Q: What surface does this nanobody cover on its target, a stress responsive A/B barrel domain protein from Pseudomonadota?

Target: MIEHCVFIRFQDDVVPEKCLQLVQAFEDLQGQMDGLVSISAGHNTPFEAKSHGFEYGFIARFTSNKALLAYQADPRHQVLGAALVAHAQGGLDGIFVFDLAHS

Starting nanobody: QVQLVESGGGLVQAGGSLRLSCAASGYTKSIQWMGWFRQAPGKEREGVAAMKDKPPLTLYADSVKGRFTISRDKGKNTVYLQMDSLKPEDTATYYCAAFYLSKSFKDEVQWGQGTQVTVSS

Computed backbone of the complex, before any changes:
């Protein structure tokens, strides 16, 4: 199992409603791909103030590395990902990815 | 099940404008996303812009943000790409795409045949 964690530091001019909509759009991929177990999108609950500006994101759960790679290559994902880069502060620098492998 | 027909491509000078159209026909009521991709010679196909109605959302690649505008004619299932301030780098074949999103089965992306856009310097 892999938890594909993607968190975004959005540009200052992107209003909170748009930030949330951009990450929630990834939930439209639910049920569309083999090995994609779930996608959940949302915002930081800032109890510890340690997010470093990464206030929005999603977690996608995959059964395997192969499933994650197929997801990344899918045209539906590619348009969603391009939009994140276009709204992220500093482009790719505003996108944090952590792939947590577990049993 | 869905047929996509693009139009509006052509040759234009740098700084010029074009408007692409994509008409969807057939079983269109299940379409959730419509958008535009492009492919330049020797490069991989890239996403340019997309939109959905529920909730309303428009998406743009960074390279076209502020220059291109995607829109939809709700009465005709037609999506448009208004392309302004065109650059030679925008030269590509532009493809319309439709995405079916269903819990019951996986849908493949439906593609149009493509329309050529050439921007001369």
């Amino acid at each position: 199992m892999i938890e594909h964690c993607v968190f975004i530091r959005f540009q200052d001019d992107v209003v909170p409603e748009k930030c949330l909509q951009l990450v929630q759009a990834f939930e439209d991929l639910q049920g569309q791909m083999d090995g994609l177990v779930s996608i959940s999108a949302g915002h930081n609950t800032p109890f510890e103030a340690k997010s470093h500006g990464f206030e929005y994101g999603f977690i996608a759960r995959f059964t395997s590395n192969k499933a994650l790679l197929a997801y990344q290559a899918d045209p539906r994902h590619q348009v969603l990902g391009a939009a994140l880069v276009a709204h992220a502060q500093g482009g790719l620098d505003g996108i944090f990815v952590f792939d947590l492998a577990h049993s | 099940q869905v047929q996509l027909v693009e139009s509006g491509g052509g040759l234009v000078q740098a700084g010029g404008s074009l408007r692409l159209s994509c008409a969807a026909s057939g079983y269109t009521k299940s379409i959730q996303w419509m958008g535009w991709f492009r492919q330049a010679p020797g490069k991989e196909r890239e996403g340019v812009a997309a939109m959905k109605d529920k909730p309303p959302l428009t998406l743009y690649a960074d390279s076209v943000k502020g220059r291109f505008t995607i829109s939809r004619d709700k009465g005709k299932n037609t999506v448009y790409l208004q392309m302004d301030s065109l650059k030679p780098e925008d030269t590509a074949t532009y493809y319309c795409a439709a995405f079916y999103l269903s819990k019951s089965f996986k849908d493949e992306v439906q593609w149009g045949q493509g329309t050529q856009v050439t921007v001369s310097s």

A: A mostly helical one: the target's K18 to D28, the loop around Q32, and P75 to A86. Both chains are numbered sequentially, without an antibody scheme. All structures and outcomes here are computed, not measured.

Q: I'll give substitutions in the nanobody and their partners on the target. In the starting design, K52 in CDR2 forms a salt bridge with D28; in CDR3, E108 has no steady partner and V109 rests on P75 and R76. Is K52V+E108P+V109I predicted to bind better, worse or the same?

A: Far worse, with no reliable placement on the target. Valine cannot pair with an acid, so the lost salt bridge is one suspect.

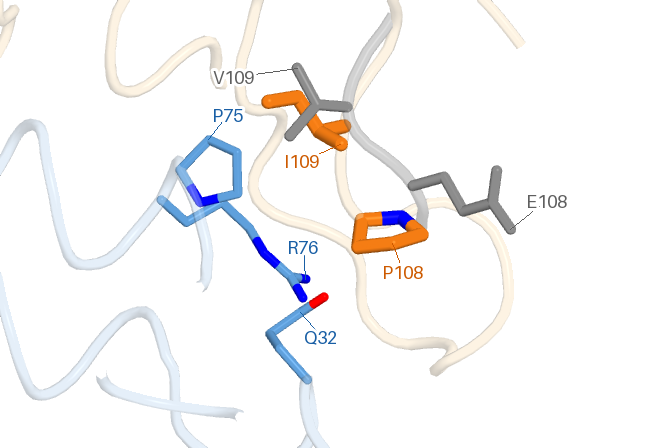
V109I and E108P near target Q32, P75 and R76, with old side chains gray, new ones orange and target residues blue. Only one of the repeated predictions is pictured each time, with dashes for its possible hydrogen bonds; the discussion ignores those that don't recur across predictions.

Q: L59 in CDR2 touches L80 and A83; in CDR3, F99 meets R76, and L101 meets D28 and Q32. Would L59M+F99I+L101N be preferred?

A: No, the start is predicted to bind far better, and the variant's position is uncertain. Isoleucine may miss the flat face that phenylalanine offers arginine.

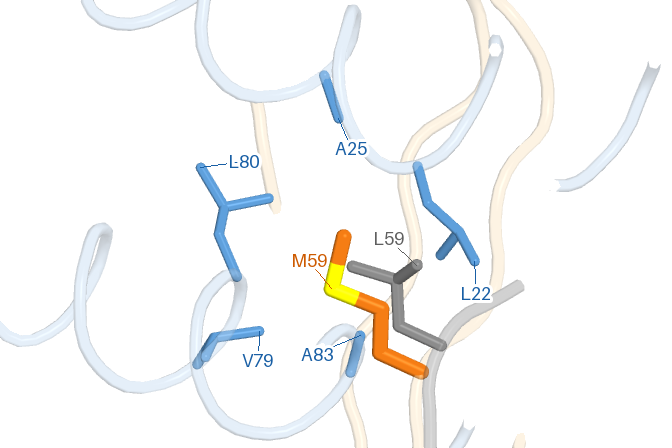
L59M beside target V79, L80 and A83.

Q: L57 in CDR2 lies against K18 and Q21, F99 against R76, and Y100 in CDR3 grazes Q32. Your verdict on L57Y+F99I+Y100E?

A: A large predicted hindrance, leaving no dependable arrangement. F99I recurs, though a bulkier 57 or newly charged 100 could also be responsible.

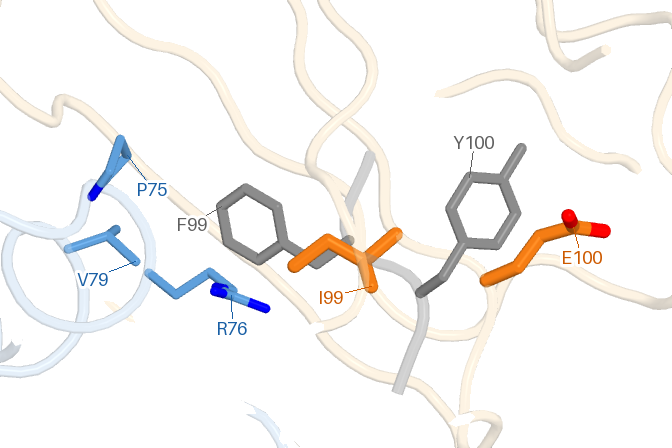
F99I and Y100E overlaid on the earlier pose, near target P75, R76 and V79.

Q: W33 in CDR1 covers A25 and L80 and hydrogen-bonds to D28, while L101 touches D28 and Q32. Is W33M+L101D better, worse or the same?

A: Far worse in prediction, with no trustworthy fit. Removing the ring and its hydrogen bond while adding an acid near the target's D28 may be too much in this setting.

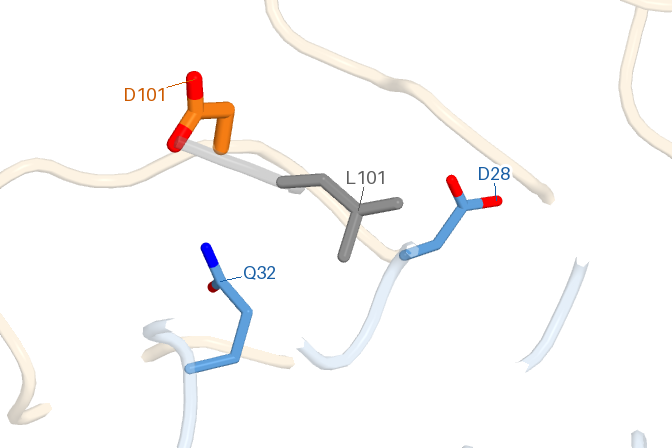
L101D beside target D28 and Q32.

Q: Within CDR3, F99 meets R76, F105 brushes Q32, and D107 brushes Q32 and R76. Would F99A+F105P+D107A be preferred?

A: No, the running best is modelled as far stronger, and the variant finds no clear seat. Alanine presumably leaves a gap at 99, and proline may reshape the loop.

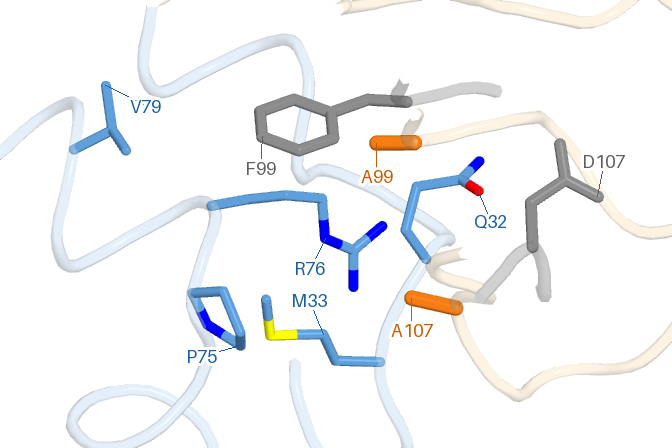
D107A and F99A near target Q32, P75, R76 and V79.

Q: K52 pairs with D28, L57 touches K18 and Q21, and V109 touches P75 and R76. Is K52S+L57E+V109G a help, a hindrance or neither?

A: A large predicted hindrance, without a settled placement. It gives up a salt bridge and hydrophobic side chains together, so the blame cannot be divided.

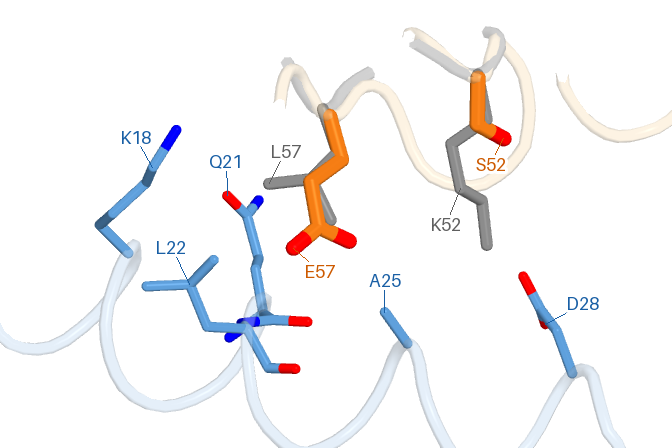
L57E and K52S overlaid on the earlier pose, near target K18, Q21 and D28.

Q: L59 sits on L80 and A83, Y100 grazes Q32, and L101 meets D28 and Q32. How does L59M+Y100W+L101W compare?

A: It is predicted to be far worse, with its position unresolved. Adjacent tryptophans may crowd the interface, though L59M is again present.

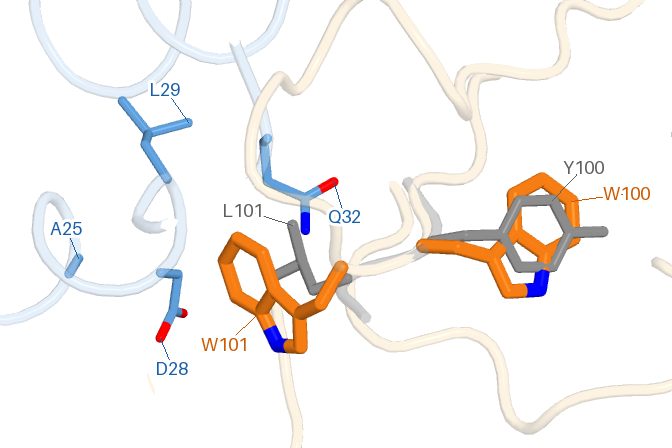
L101W and Y100W overlaid on the earlier pose, near target D28 and Q32.

Q: The nanobody's own Q32, in CDR1, has no steady partner. L101 touches the target's D28 and Q32, and F105 skims that same glutamine. Would Q32M+L101D+F105T be preferred?

A: Yes, it is predicted to bind better and becomes the running best. M32 now rests against the target's D28, D101 only brushes the target's Q32, and T105 has no steady contact. Methionine may replace packing that leucine supplied, which could explain why L101D fares differently here than in trial 4.

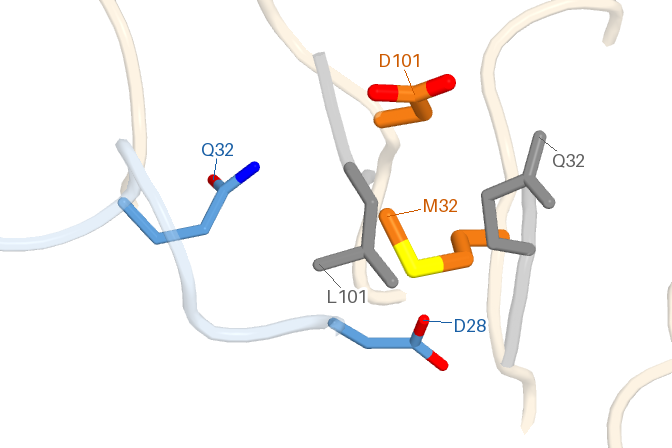
L101D and Q32M beside target D28 and Q32.

Q: W33 touches A25, L80 and D28, K52 pairs with D28, and L59 meets L80 and A83. Your verdict on W33K+K52H+L59T?

A: A large predicted hindrance, with no reliable fit. Mostly neutral histidine is probably a poor substitute for lysine opposite an acid, and threonine offers less hydrophobic surface than leucine.

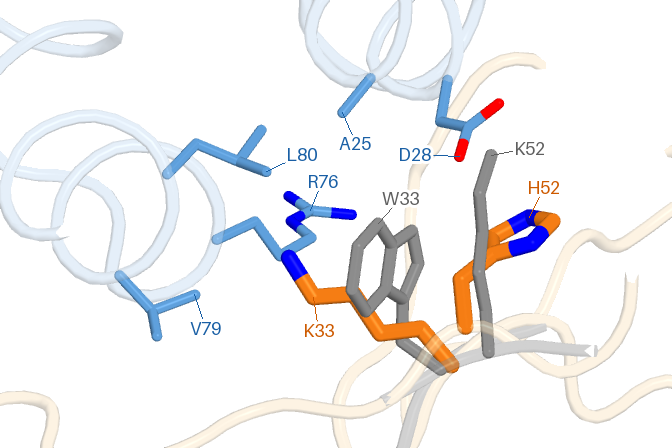
W33K and K52H overlaid on the earlier pose, near target A25, D28 and L80.

Q: P56 in CDR2 skims Q21, D101 skims Q32, and V109 lies against R76. Is P56I+D101M+V109E better, worse or the same?

A: Far worse by prediction, and its placement is uncertain. Glutamate might seem suited to arginine, but this spot may need nonpolar contact; losing proline could also loosen CDR2.

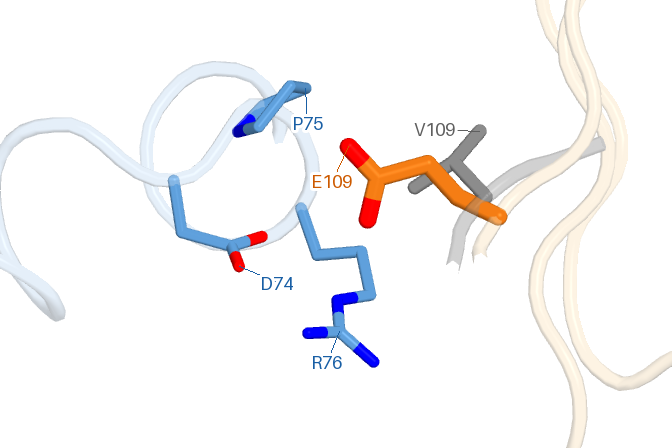
V109E near target D74, P75 and R76.

Q: W33 still meets A25, L80 and D28. F99 touches R76 and V79, and the backbone of D107 hydrogen-bonds to R76. Would W33V+F99D+D107Y be preferred?

A: No, the running best is expected to bind far better; the variant has no convincing position. Burying aspartate against the target's V79 is plausibly costly.

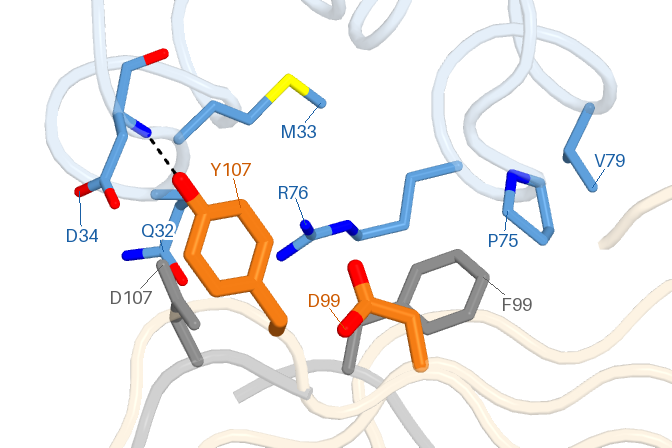
D107Y and F99D near target Q32, R76 and V79.

Q: W33 has those same partners, while S104 and E108 in CDR3 have no steady ones. Does W33M+S104Y+E108P help or hinder?

A: It is a predicted help, and the new running best. M33 touches the target's V79, P108 rests on R76, and Y104 has no steady contact. F99 gains the target's P75, and D101 and the S102 backbone hydrogen-bond to its Q32. Proline may steady CDR3, but no substitution is isolated. Both W33M and E108P appeared in earlier losers, so context evidently matters.

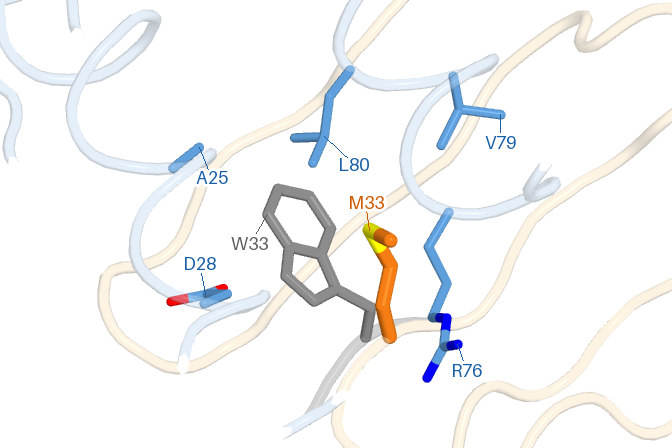
W33M among target A25, D28, V79 and L80.

Q: K52 pairs with D28, and neighbouring D53 has no steady partner. S102 in CDR3 hydrogen-bonds to the G31 backbone and to Q32, which it also lies against. Is K52V+D53F+S102A better, worse or the same?

A: Far worse in prediction, with no dependable arrangement. As in every variant replacing K52, the missing salt bridge is a likely contributor.

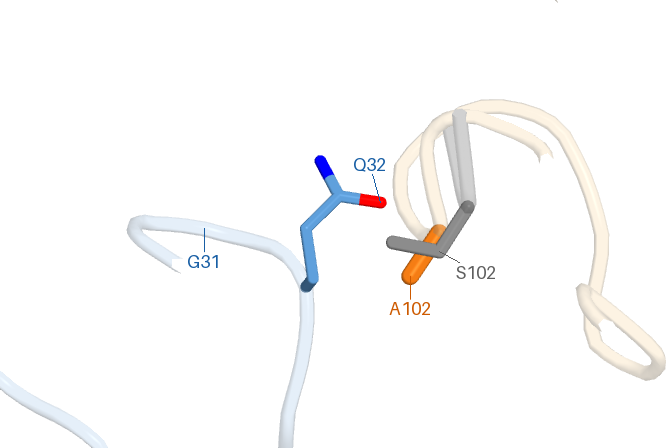
S102A beside target G31 and Q32.

Q: Y100 lightly touches Q32 and R76, and S102 bonds to G31 and Q32. Would Y100W+S102T be preferred?

A: No, the running best is predicted to bind better. W100 and T102 keep their predecessors' contacts, so those don't explain the drop. Added bulk is a possibility.

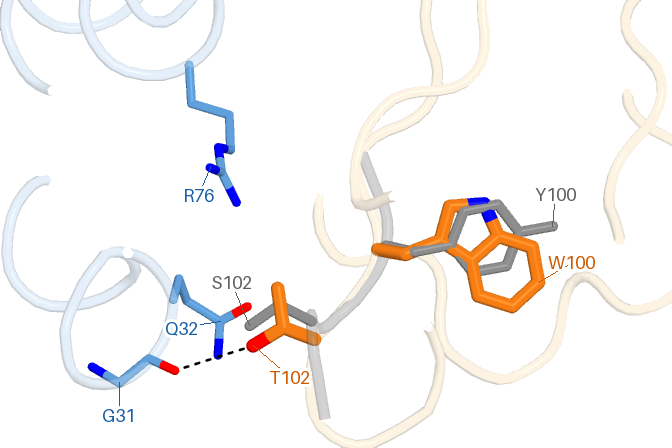
S102T and Y100W near target G31, Q32 and R76.

Q: A50 in CDR2 touches V79, D101 hydrogen-bonds to Q32, and P108 rests on R76. Your verdict on A50L+D101N+P108Q?

A: A large predicted hindrance, with no clear placement. Leucine may not fit where alanine already reaches the helix, and glutamine gives up proline's rigidity.

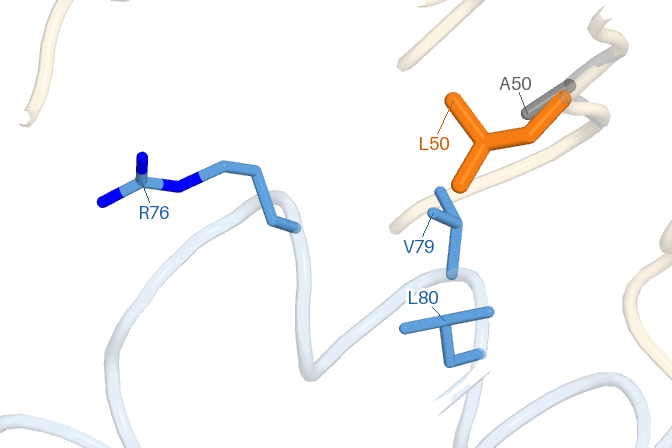
A50L overlaid on the earlier pose, near target R76, V79 and L80.

Q: F99 lies on P75 and R76, Y100 grazes Q32 and R76, and S102 bonds to G31 and Q32. How does F99H+Y100F+S102G compare?

A: It is predicted to be far worse, and its fit is unreliable. Histidine keeps a ring at 99, but a smaller, more polar one, while glycine may loosen the loop.

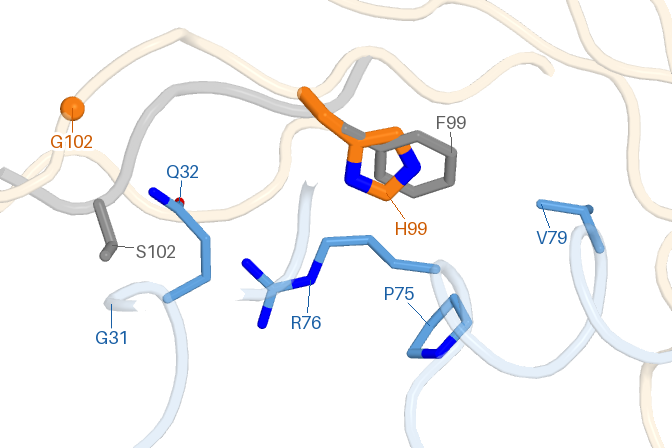
F99H and S102G overlaid on the earlier pose, near target G31, Q32, P75 and R76.

Q: L57 touches K18, Q21 and L22, and L59 touches L80 and A83. Would L57Y+L59R be preferred?

A: No, the running best is modelled as far stronger, and the variant cannot be placed with assurance. Both replacements are larger and more polar, which probably suits this hydrophobic patch poorly.

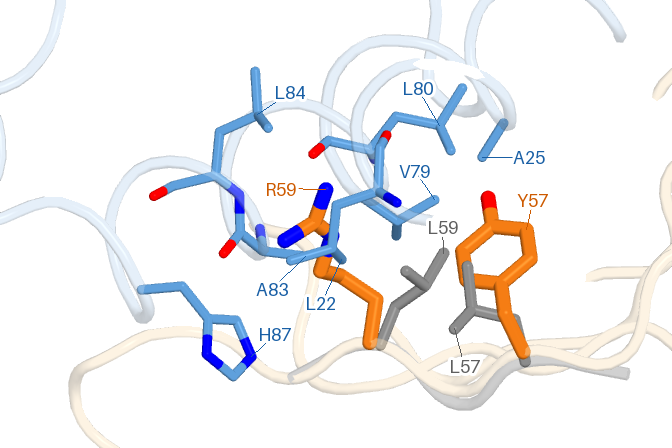
L59R and L57Y overlaid on the earlier pose, near target L22, L80 and A83.

Q: The nanobody's M33 touches V79, and L59 touches L80 and A83. Is M33N+L59M a help, a hindrance or neither?

A: A large predicted hindrance, again without a settled position. Polar asparagine may sit badly against valine. Every variant containing L59M loses, hinting that leucine's branched shape matters.

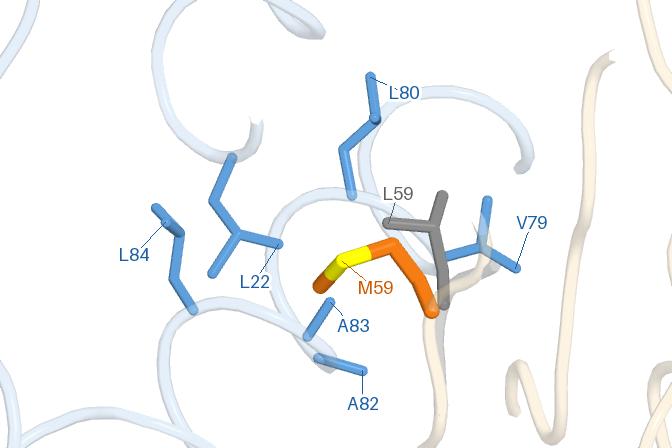
L59M near target L22, V79, L80 and A83.

Q: Y100 brushes Q32 and R76, while S102 bonds to G31 and Q32. Is Y100V+S102A better, worse or the same?

A: It is predicted to be far better, and becomes the running best. V100 only grazes the target's Q32. A102 loses serine's side-chain hydrogen bonds but keeps its backbone bond and packing with Q32. F99 gains the target's V79, which the nanobody's M33 and F37 lose. Smaller side chains may let CDR3 settle more comfortably, consistent with the larger pair losing in trial 14.

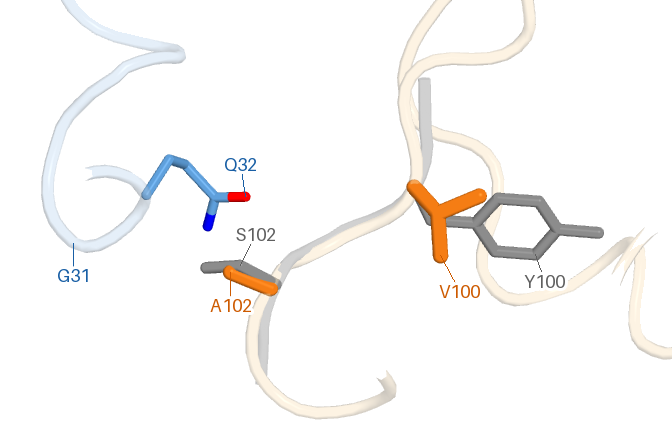
S102A and Y100V beside target G31 and Q32.

Q: Which design is best overall?

A: That one, which carries Q32M+W33M+Y100V+L101D+S102A+S104Y+F105T+E108P. It is predicted to bind far better than the start, with a confidently modelled interface.

Final nanobody: QVQLVESGGGLVQAGGSLRLSCAASGYTKSIMMMGWFRQAPGKEREGVAAMKDKPPLTLYADSVKGRFTISRDKGKNTVYLQMDSLKPEDTATYYCAAFVDAKYTKDPVQWGQGTQVTVSS

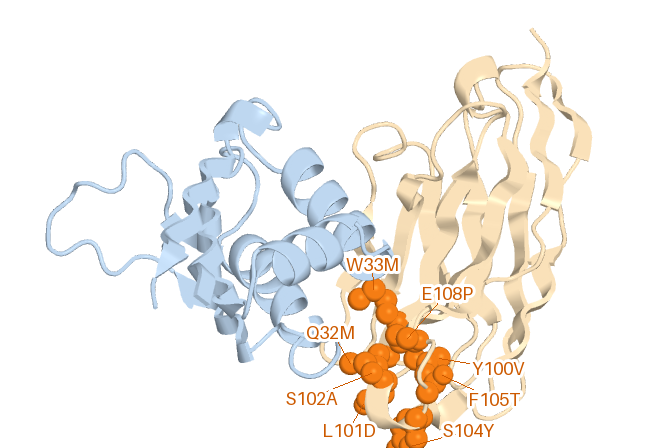
The final complex, with the target pale blue, the nanobody pale orange and side chains that differ from the start as orange spheres.

Q: What does this target want from a binder?

A: The predictions favor nonpolar cover for its helices: the nanobody's F99 over P75, R76 and V79, supported by F37, P108, V109 and W111, with small A50 against V79, L57 against K18 and Q21, and L59 against A83. Framework D62 and K65 meet the target's A86.

At the target's D28, they favor a positive partner, K52, with M32 packed alongside. At the target's Q32, they favor hydrogen bonds from D101 and the backbone of 102, with compact side chains at 100 and 102.

They disfavor replacing the nanobody's K52, L57, L59 or F99, enlarging its 50 or 100, or putting charge at 59, 99 or 109. Since substitutions always come in groups, these are patterns across trials rather than isolated effects.